# Side-chain changes in a minibinder against archaeal cytidylate kinase

The target was an archaeal cytidylate kinase, an enzyme that phosphorylates CMP. The site lay mainly near the end of the chain shown, across a helix, neighbouring strands and their loops.

Target sequence: MIKVCISGFTSSGKTTAADLVSQKLGIAHIHKSYKEYVENELEVAKFTDNASDEFVKAFDEEIKKQAAASGSCVLSTWLAPWFVEDATLRVWLYADIKIRSARWAKTYNIDLSEAEKLVLEKDQSEIKSIKRIYGIDLNDRSIFDMVINTGKIPPQECAEIICLAAKASEK

Starting binder, 82 residues: MTEEEKERFFRRQEEALKELLESDSPEARAFGRAFALLVNEELSERYGREEVSDEELEEILEVLREAHENGLLAEFFRRVRR

Structure prediction before any mutation:
């Protein structure tokens, strides 16, 4: 059984990588986002700042339930690495802020300076919220098996690396 | 995990990677160099390259595929997780 957790900061490529891993291994992709609860996805940081502890915990409990109900799966949510205790592989996706901002700017068709501001705001809102509610440090890489630089490694190759590592880690 | 446990975990990763990079085996050294980009952000910056050409990326992938086939990849993960 394979359970892969892929996390990373805003626009690091985690959803794309997880989709490709899901396709390559024929396993379920579990993804949830606060974007589902906002009308303007560019303002999701405000939602994160104002979400109640109860809402955040319920949101995360649903992800845990989906992971437990699935056999093999790949998750692309921020906290799955900490909450999926039987994960076979935990991957952090890194990319420089300039690269992540360019991806965000392209996705939402806004200029780079505004995209960088929004990406930083979203990351800071998540860092603050998660530290407050769970005491988790999103900058702590100690639980991860690997860090992949998606600024250097394109999506298909990133997914192949993850699949190789997941198979090598399967129990 | 305590701060002491975290430090021991990082030290095991670095030691395992360094052993590969300093191995007499060209295959182990190639795997170590390829994997430095993947294991740890700090180690990736230390041993990784600023630019990776398409040709270099394909070489890295072939090394990782070989490491998977010959059990080096599985052995590496078992070692760093202890």
């Amino acid at each position: 059984m394979i359970k892969v957790c892929i996390s990373g900061f805003t626009s690091s490529g985690k959803t794309t990588a997880a989709d490709l891993v899901s396709q390559k291994l024929g396993i379920a992709h579990i993804h949830k986002s606060y974007k589902e609860y906002v009308e303007n996805e560019l303002e999701v940081a405000k939602f994160t700042d104002n979400a109640s502890d109860e809402f955040v915990k319920a949101f995360d409990e649903e992800i845990k339930k989906q992971a437990a109900a699935s056999g093999s799966c790949v998750l692309s949510t921020w906290l799955a690495p900490w909450f999926v205790e039987d994960a076979t592989l935990r991957v952090w996706l890194y990319a420089d802020i300039k690269i992540r901002s360019a991806r965000w700017a392209k996705t939402y068709n806004i200029d780079l300076s505004e995209a960088e501001k929004l990406v930083l705001e979203k990351d800071q809102s998540e860092i603050k919220s998660i530290k407050r509610i769970y005491g988790i440090d999103l900058n702590d890489r100690s639980i991860f098996d690997m860090v992949i630089n998606t600024g250097k490694i394109p999506p298909q190759e990133c997914a192949e690396i993850i699949c190789l590592a997941a198979k090598a880690s399967e129990k | 995990m305590t701060e002491e446990e975290k430090e021991r975990f990082f030290r095991r990763q670095e030691e395992a990677l360094k052993e590969l990079l300093e191995s007499d085996s060209p295959e182990a050294r190639a795997f170590g160099r390829a994997f430095a980009l993947l294991v740890n952000e700090e180690l990736s910056e230390r041993y990784g390259r600023e630019e990776v050409s398409d040709e270099e990326l394909e070489e890295i992938l072939e090394v990782l595929r070989e490491a998977h086939e010959n059990g080096l990849l599985a052995e590496f993960f078992r070692r760093v997780r202890r």

All structures and binding outcomes here came from computation, and none from experiment. Below, residues numbered up to 82 are the binder's, and higher numbers are the target's. Each candidate was built on and compared with the running best, initially the starting binder.

## F10S, L38Y and F77Y

In a word, the prediction for F10S, L38Y and F77Y was worse. F10 had rested against R141, L38 against M146, I148 and I161, and F77 against L89, D145, M146 and A165. The candidate could not be placed reliably. Hydroxyl groups may have suited the largely nonpolar patches poorly.

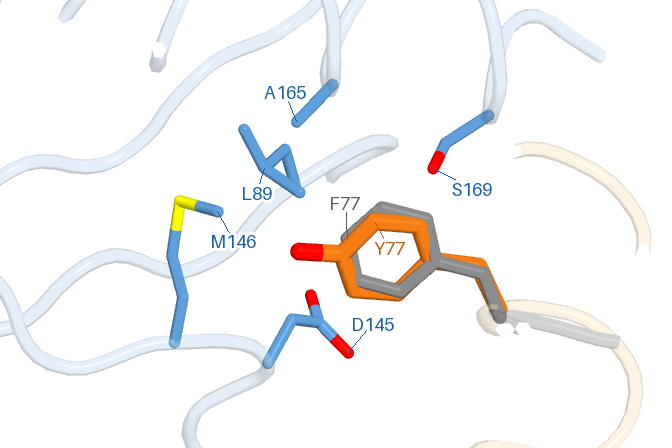
F77Y beside the target's L89, M146 and A165, with the old side chain gray, the new one orange and target residues blue. In every panel, a dashed line is a polar contact in that particular model; the text counts only contacts that most of the models share.

## L57W and L64D

Once L57W and L64D were introduced, predicted binding became much weaker. Both leucines sat in helix 4, L57 against I153, P154 and E157, and L64 against I161. No dependable complex emerged; tryptophan's bulk or a carboxylate beside I161 could have been responsible.

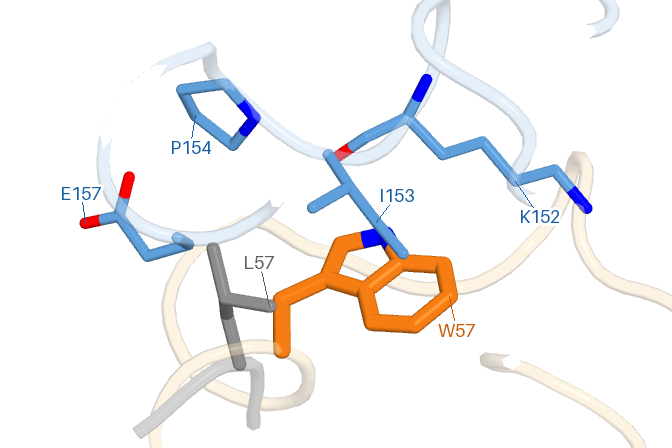
L57W near the target's I153, P154 and E157, with the variant laid onto the earlier pose.

## L64R and R81G

With L64R and R81G swapped in, the binder ended up far weaker in the model, its position uncertain. Arginine put a charge where leucine had met I161. Glycine removed the helix 5 side chain that had formed a salt bridge with D145 and hydrogen bonds to S169 and the T88 backbone.

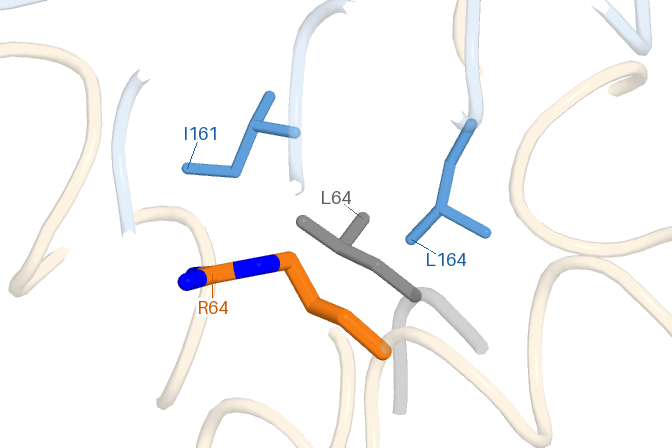
L64R beside the target's I161 and L164.

## N40L and L61S

The N40L/L61S variant, modelled with the target, appeared a much weaker binder and had no well-defined placement. Loop residue N40 had only grazed V147, whereas L61 had lain against E157 and I161. The likelier cost was that small, polar serine could not cover this stretch of target helix.

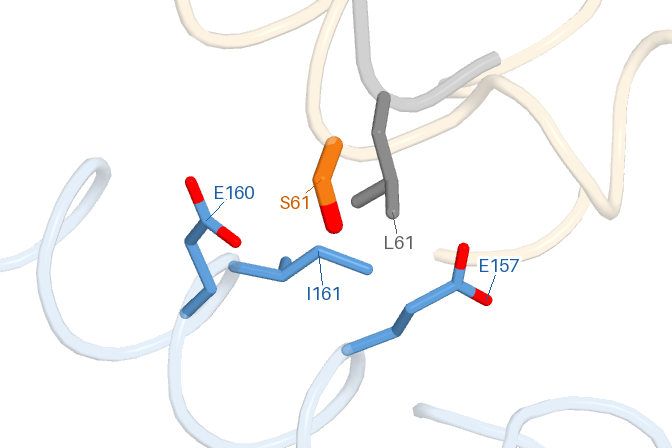
L61S opposite the target's E157, E160 and I161.

## L38A and N40P

The computed verdict on L38A with N40P was worse, and the binding geometry was unresolved. In helix 2, L38 had combined nonpolar contacts with a backbone hydrogen bond to V147. Alanine offered much less surface, and proline may have distorted the adjoining loop.

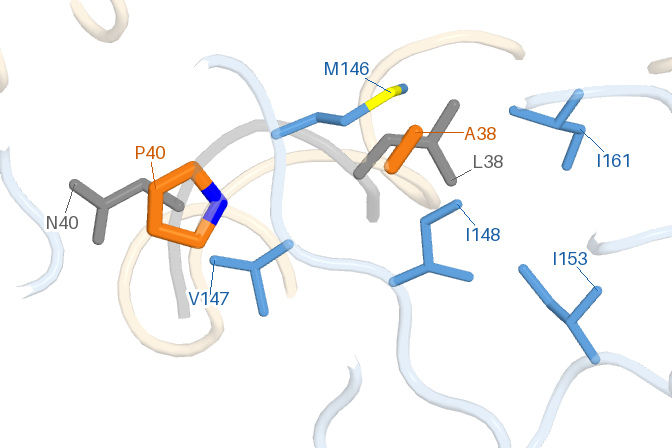
L38A and N40P near the target's M146, V147, I148 and I161.

## F9W and E27Q

After F9W and E27Q were introduced, the binder was predicted to hold more tightly. In helix 1, W9 kept phenylalanine's contact with S142 and added a hydrogen bond to its backbone, a plausible benefit of the indole NH. Position 27 made no lasting target contact either way, while L61 gained one with E160. Both changes were carried forward.

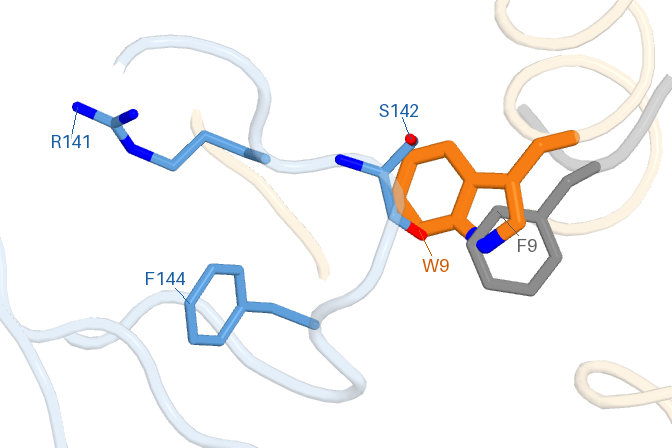
F9W beside the target's R141, S142 and F144.

## L38K and L73R

Swapping in L38K and L73R left a far weaker predicted binder that could not be positioned with confidence. L38 had touched M146 and I161, and L73, in helix 5, had touched L164 and A168. Both nonpolar patches now faced charges, which were probably costly to bury.

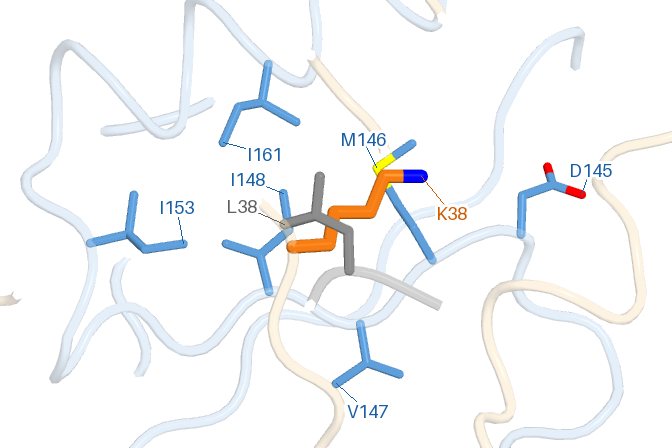
L38K near the target's M146, I148 and I161.

## L64E and R81S

Modelled in complex, the L64E/R81S variant seemed much weaker, with no reliable orientation. Glutamate brought another charge to the position facing I161. Serine was probably too short to replace R81's hydrogen bond to the T88 backbone, and could not form its salt bridge with D145.

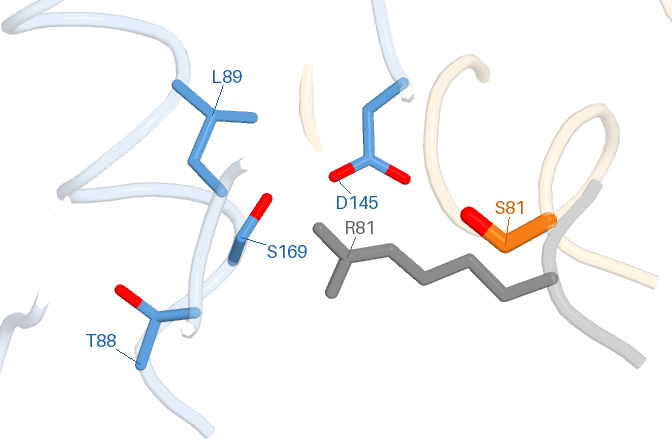
R81S near the target's T88, D145 and S169.

## F35D, L38I and L64F

For F35D, L38I and L64F, the prediction came to one word: worse. D35 lost phenylalanine's contact with M146. I38 left M146 and I161 for I153, and its backbone bond moved from V147 to N149, suggesting that helix 2 had slipped. F64 still met I161, but K6's salt bridge with D140 and W9's hydrogen bond disappeared.

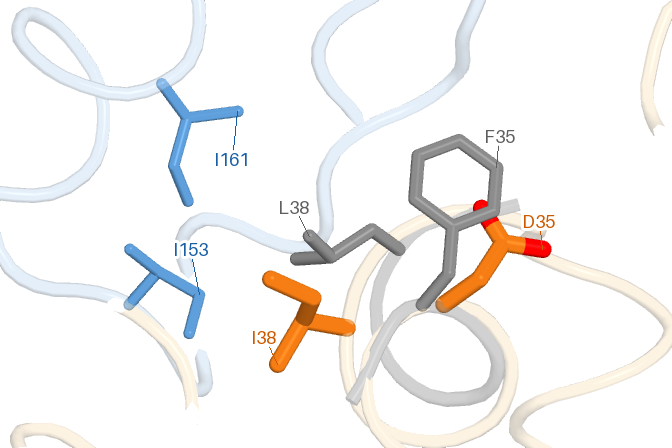
L38I and F35D with the target's I153 and I161, the old binder laid onto the new pose.

## W9M and N40G

With W9M and N40G in place, modelled binding became weaker. Methionine only brushed S142 and could not donate tryptophan's hydrogen bond, while F77 lost contact with D145. G40 grazed V147 as asparagine had, though it may have loosened the loop.

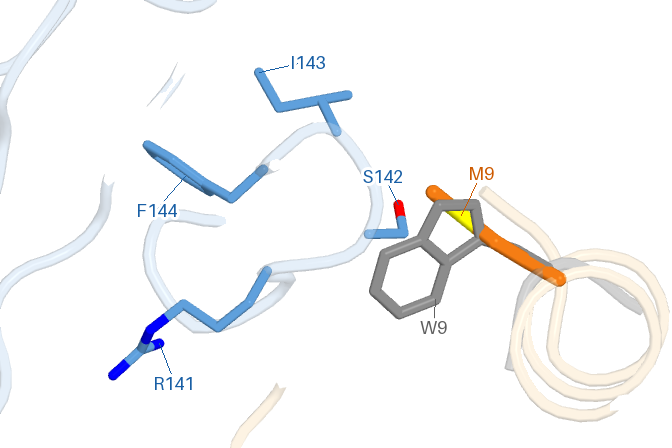
W9M beside the target's R141, S142 and F144.

## G48M and R49P

Substituting G48M and R49P gave a much stronger predicted binder. Previously, this loop had only skimmed K152, through R49. Now both backbones hydrogen-bonded to K152, and the methionine side chain lay against it. L37 gained contacts with K152 and I153 and a backbone bond to N149, although K6 let go of D140 and W9 lost its hydrogen bond. Proline may have stiffened the loop while removing a positive charge near the lysine. Both changes were kept.

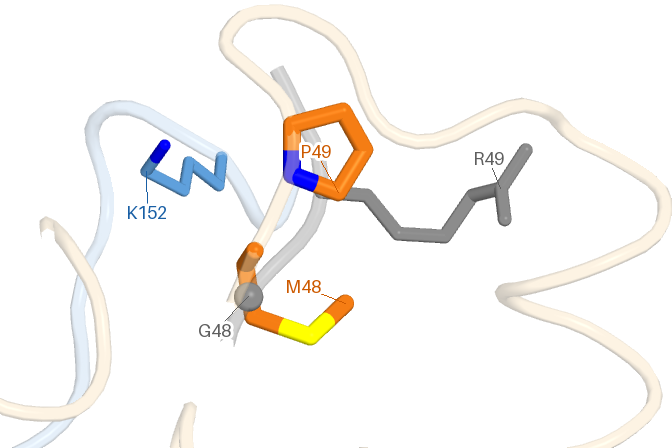
R49P and G48M at the target's K152, with the old binder laid onto the new pose.

## L37Y and L38G

The L37Y/L38G variant looked far weaker when modelled with the target. Y37 retained I153 but lost K152 and the N149 bond. G38 preserved the backbone bond to V147 while giving up M146, I148 and I161, suggesting that backbone pairing alone was insufficient. In helix 3, S44 separated from N149 and E45 from Y94.

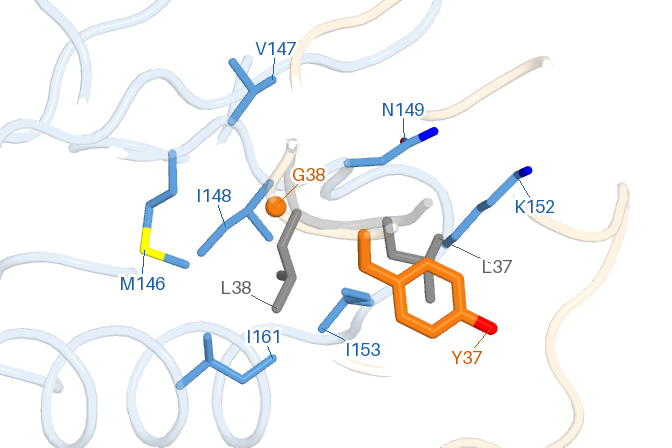
L38G and L37Y near the target's M146, I148, K152 and I161.

## L38F, V39A and F77L

Put briefly, L38F, V39A and F77L were computed to be worse. F38 and L77 kept their predecessors' partners, but A39 lost valine's backbone bond to V147. The backbone bonds from L37 to N149 and from M48 to K152 also went. Altered side-chain shapes may have shifted the neighbouring backbone.

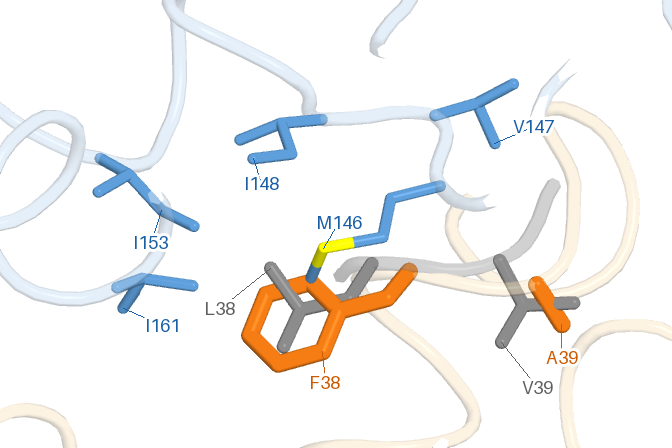
L38F and V39A beside the target's M146, V147, I148 and I161.

## W9F, L21R and E50D

Once W9F, L21R and E50D were made, expected binding became tighter. W9 had by then drifted from the target, and the restored phenylalanine met S142 again. M1 gained I143 and K6 gained D140 and S142, while L37 lost N149, K152 and I153. Residue 21 stayed clear of the target, and D50, like glutamate, scarcely reached K152. Helix 1 may have seated better, though no change was tested alone. All three were carried forward.

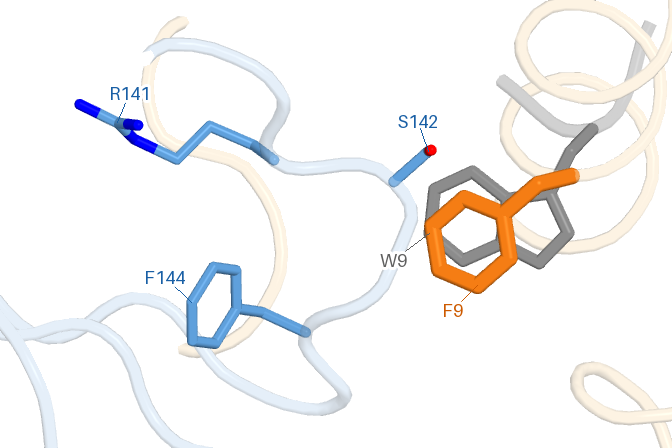
W9F near the target's R141, S142 and F144, with the old binder laid onto the new pose.

## N40D and S44F

With N40D and S44F swapped in, the modelled binder ended up much weaker. F44 leaned on N149 but lacked the hydroxyl that had bonded to Y94, and D40 remained marginal at V147. M1 lost I143, F10 lost S142 and F35 lost M146, so the bulky ring may have displaced the binder.

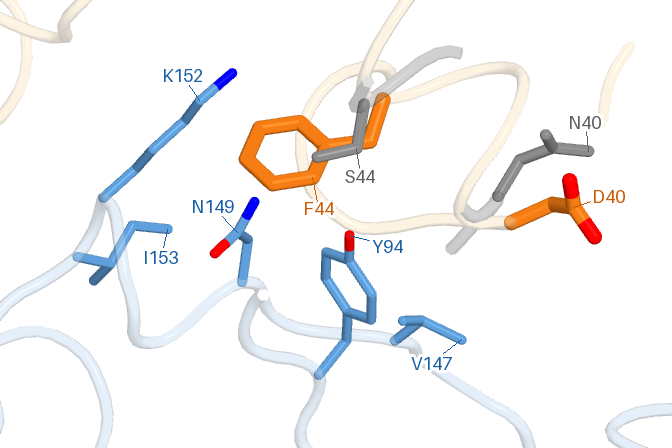
S44F and N40D near the target's Y94, V147 and N149.

## V52Q and R81N

In the modelled complex, the V52Q/R81N variant seemed a far weaker binder. Loop position 52 was peripheral to K152 before and after. Neutral N81 merely skimmed F144 and D145, and the lost salt bridge was the likelier cause. L37 regained its contacts, but M1 lost I143 and K6 lost D140 and S142.

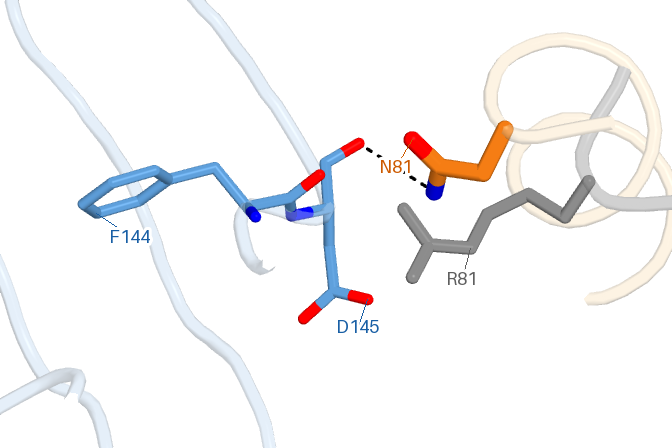
R81N near the target's F144 and D145, with the old binder laid onto the new pose.

## L57A and R65N

The prediction for L57A and R65N was, in short, far worse. Alanine kept E157 but no longer reached I153 or P154. Asparagine lost arginine's salt bridge with E160 and most of its contact with L164. Shortening both side chains probably loosened helix 4, and new contacts from L37 and S44 did not compensate.

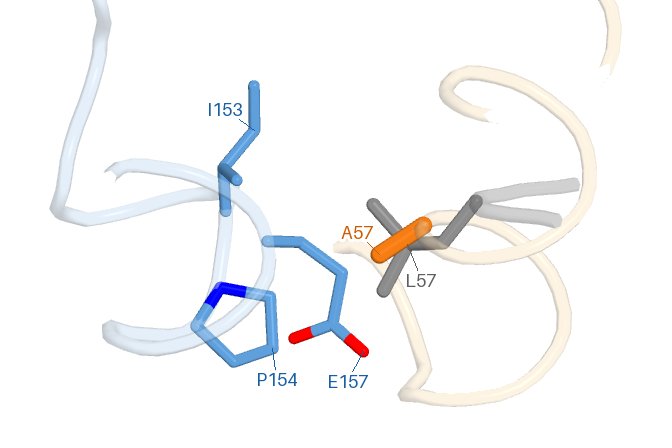
L57A opposite the target's I153, P154 and E157.

## What the predictions favor

The best design overall carried L21R, E27Q, G48M, R49P and E50D, with position 9 back to phenylalanine. It had a confidently modelled interface and was predicted to bind far better than the start.

Final binder: MTEEEKERFFRRQEEALKELRESDSPQARAFGRAFALLVNEELSERYMPDEVSDEELEEILEVLREAHENGLLAEFFRRVRR

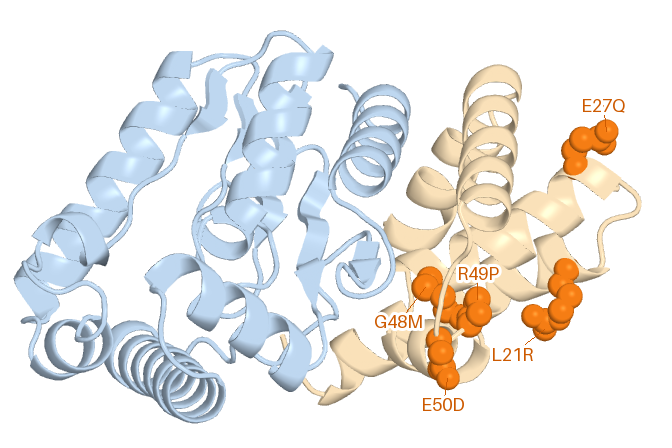
The whole final complex, with the target pale blue, the binder pale orange and side chains that differ from the start as orange spheres.

Because changes always came in groups, preferences at single positions remain inferences. The predictions favor a nonpolar core: L38 against M146 and I161, with its backbone paired to V147; L57, L61 and L64 along I153, P154 and I161; L73 against L164 and A168; and F35 and F77 around M146. Every candidate that replaced L38 fared worse, whether the new residue was smaller, larger or charged.

Around this core, they favor long, positive side chains at 65 and 81 for E160 and D145, serine at 44 for Y94, and an aromatic ring at 9 beside S142. The largest predicted gain came from M48 and P49 together, which brought the loop against K152. They argue against putting charges on the nonpolar patches, shrinking the leucines that cover them, or shortening the arginines that reach the target's acidic residues.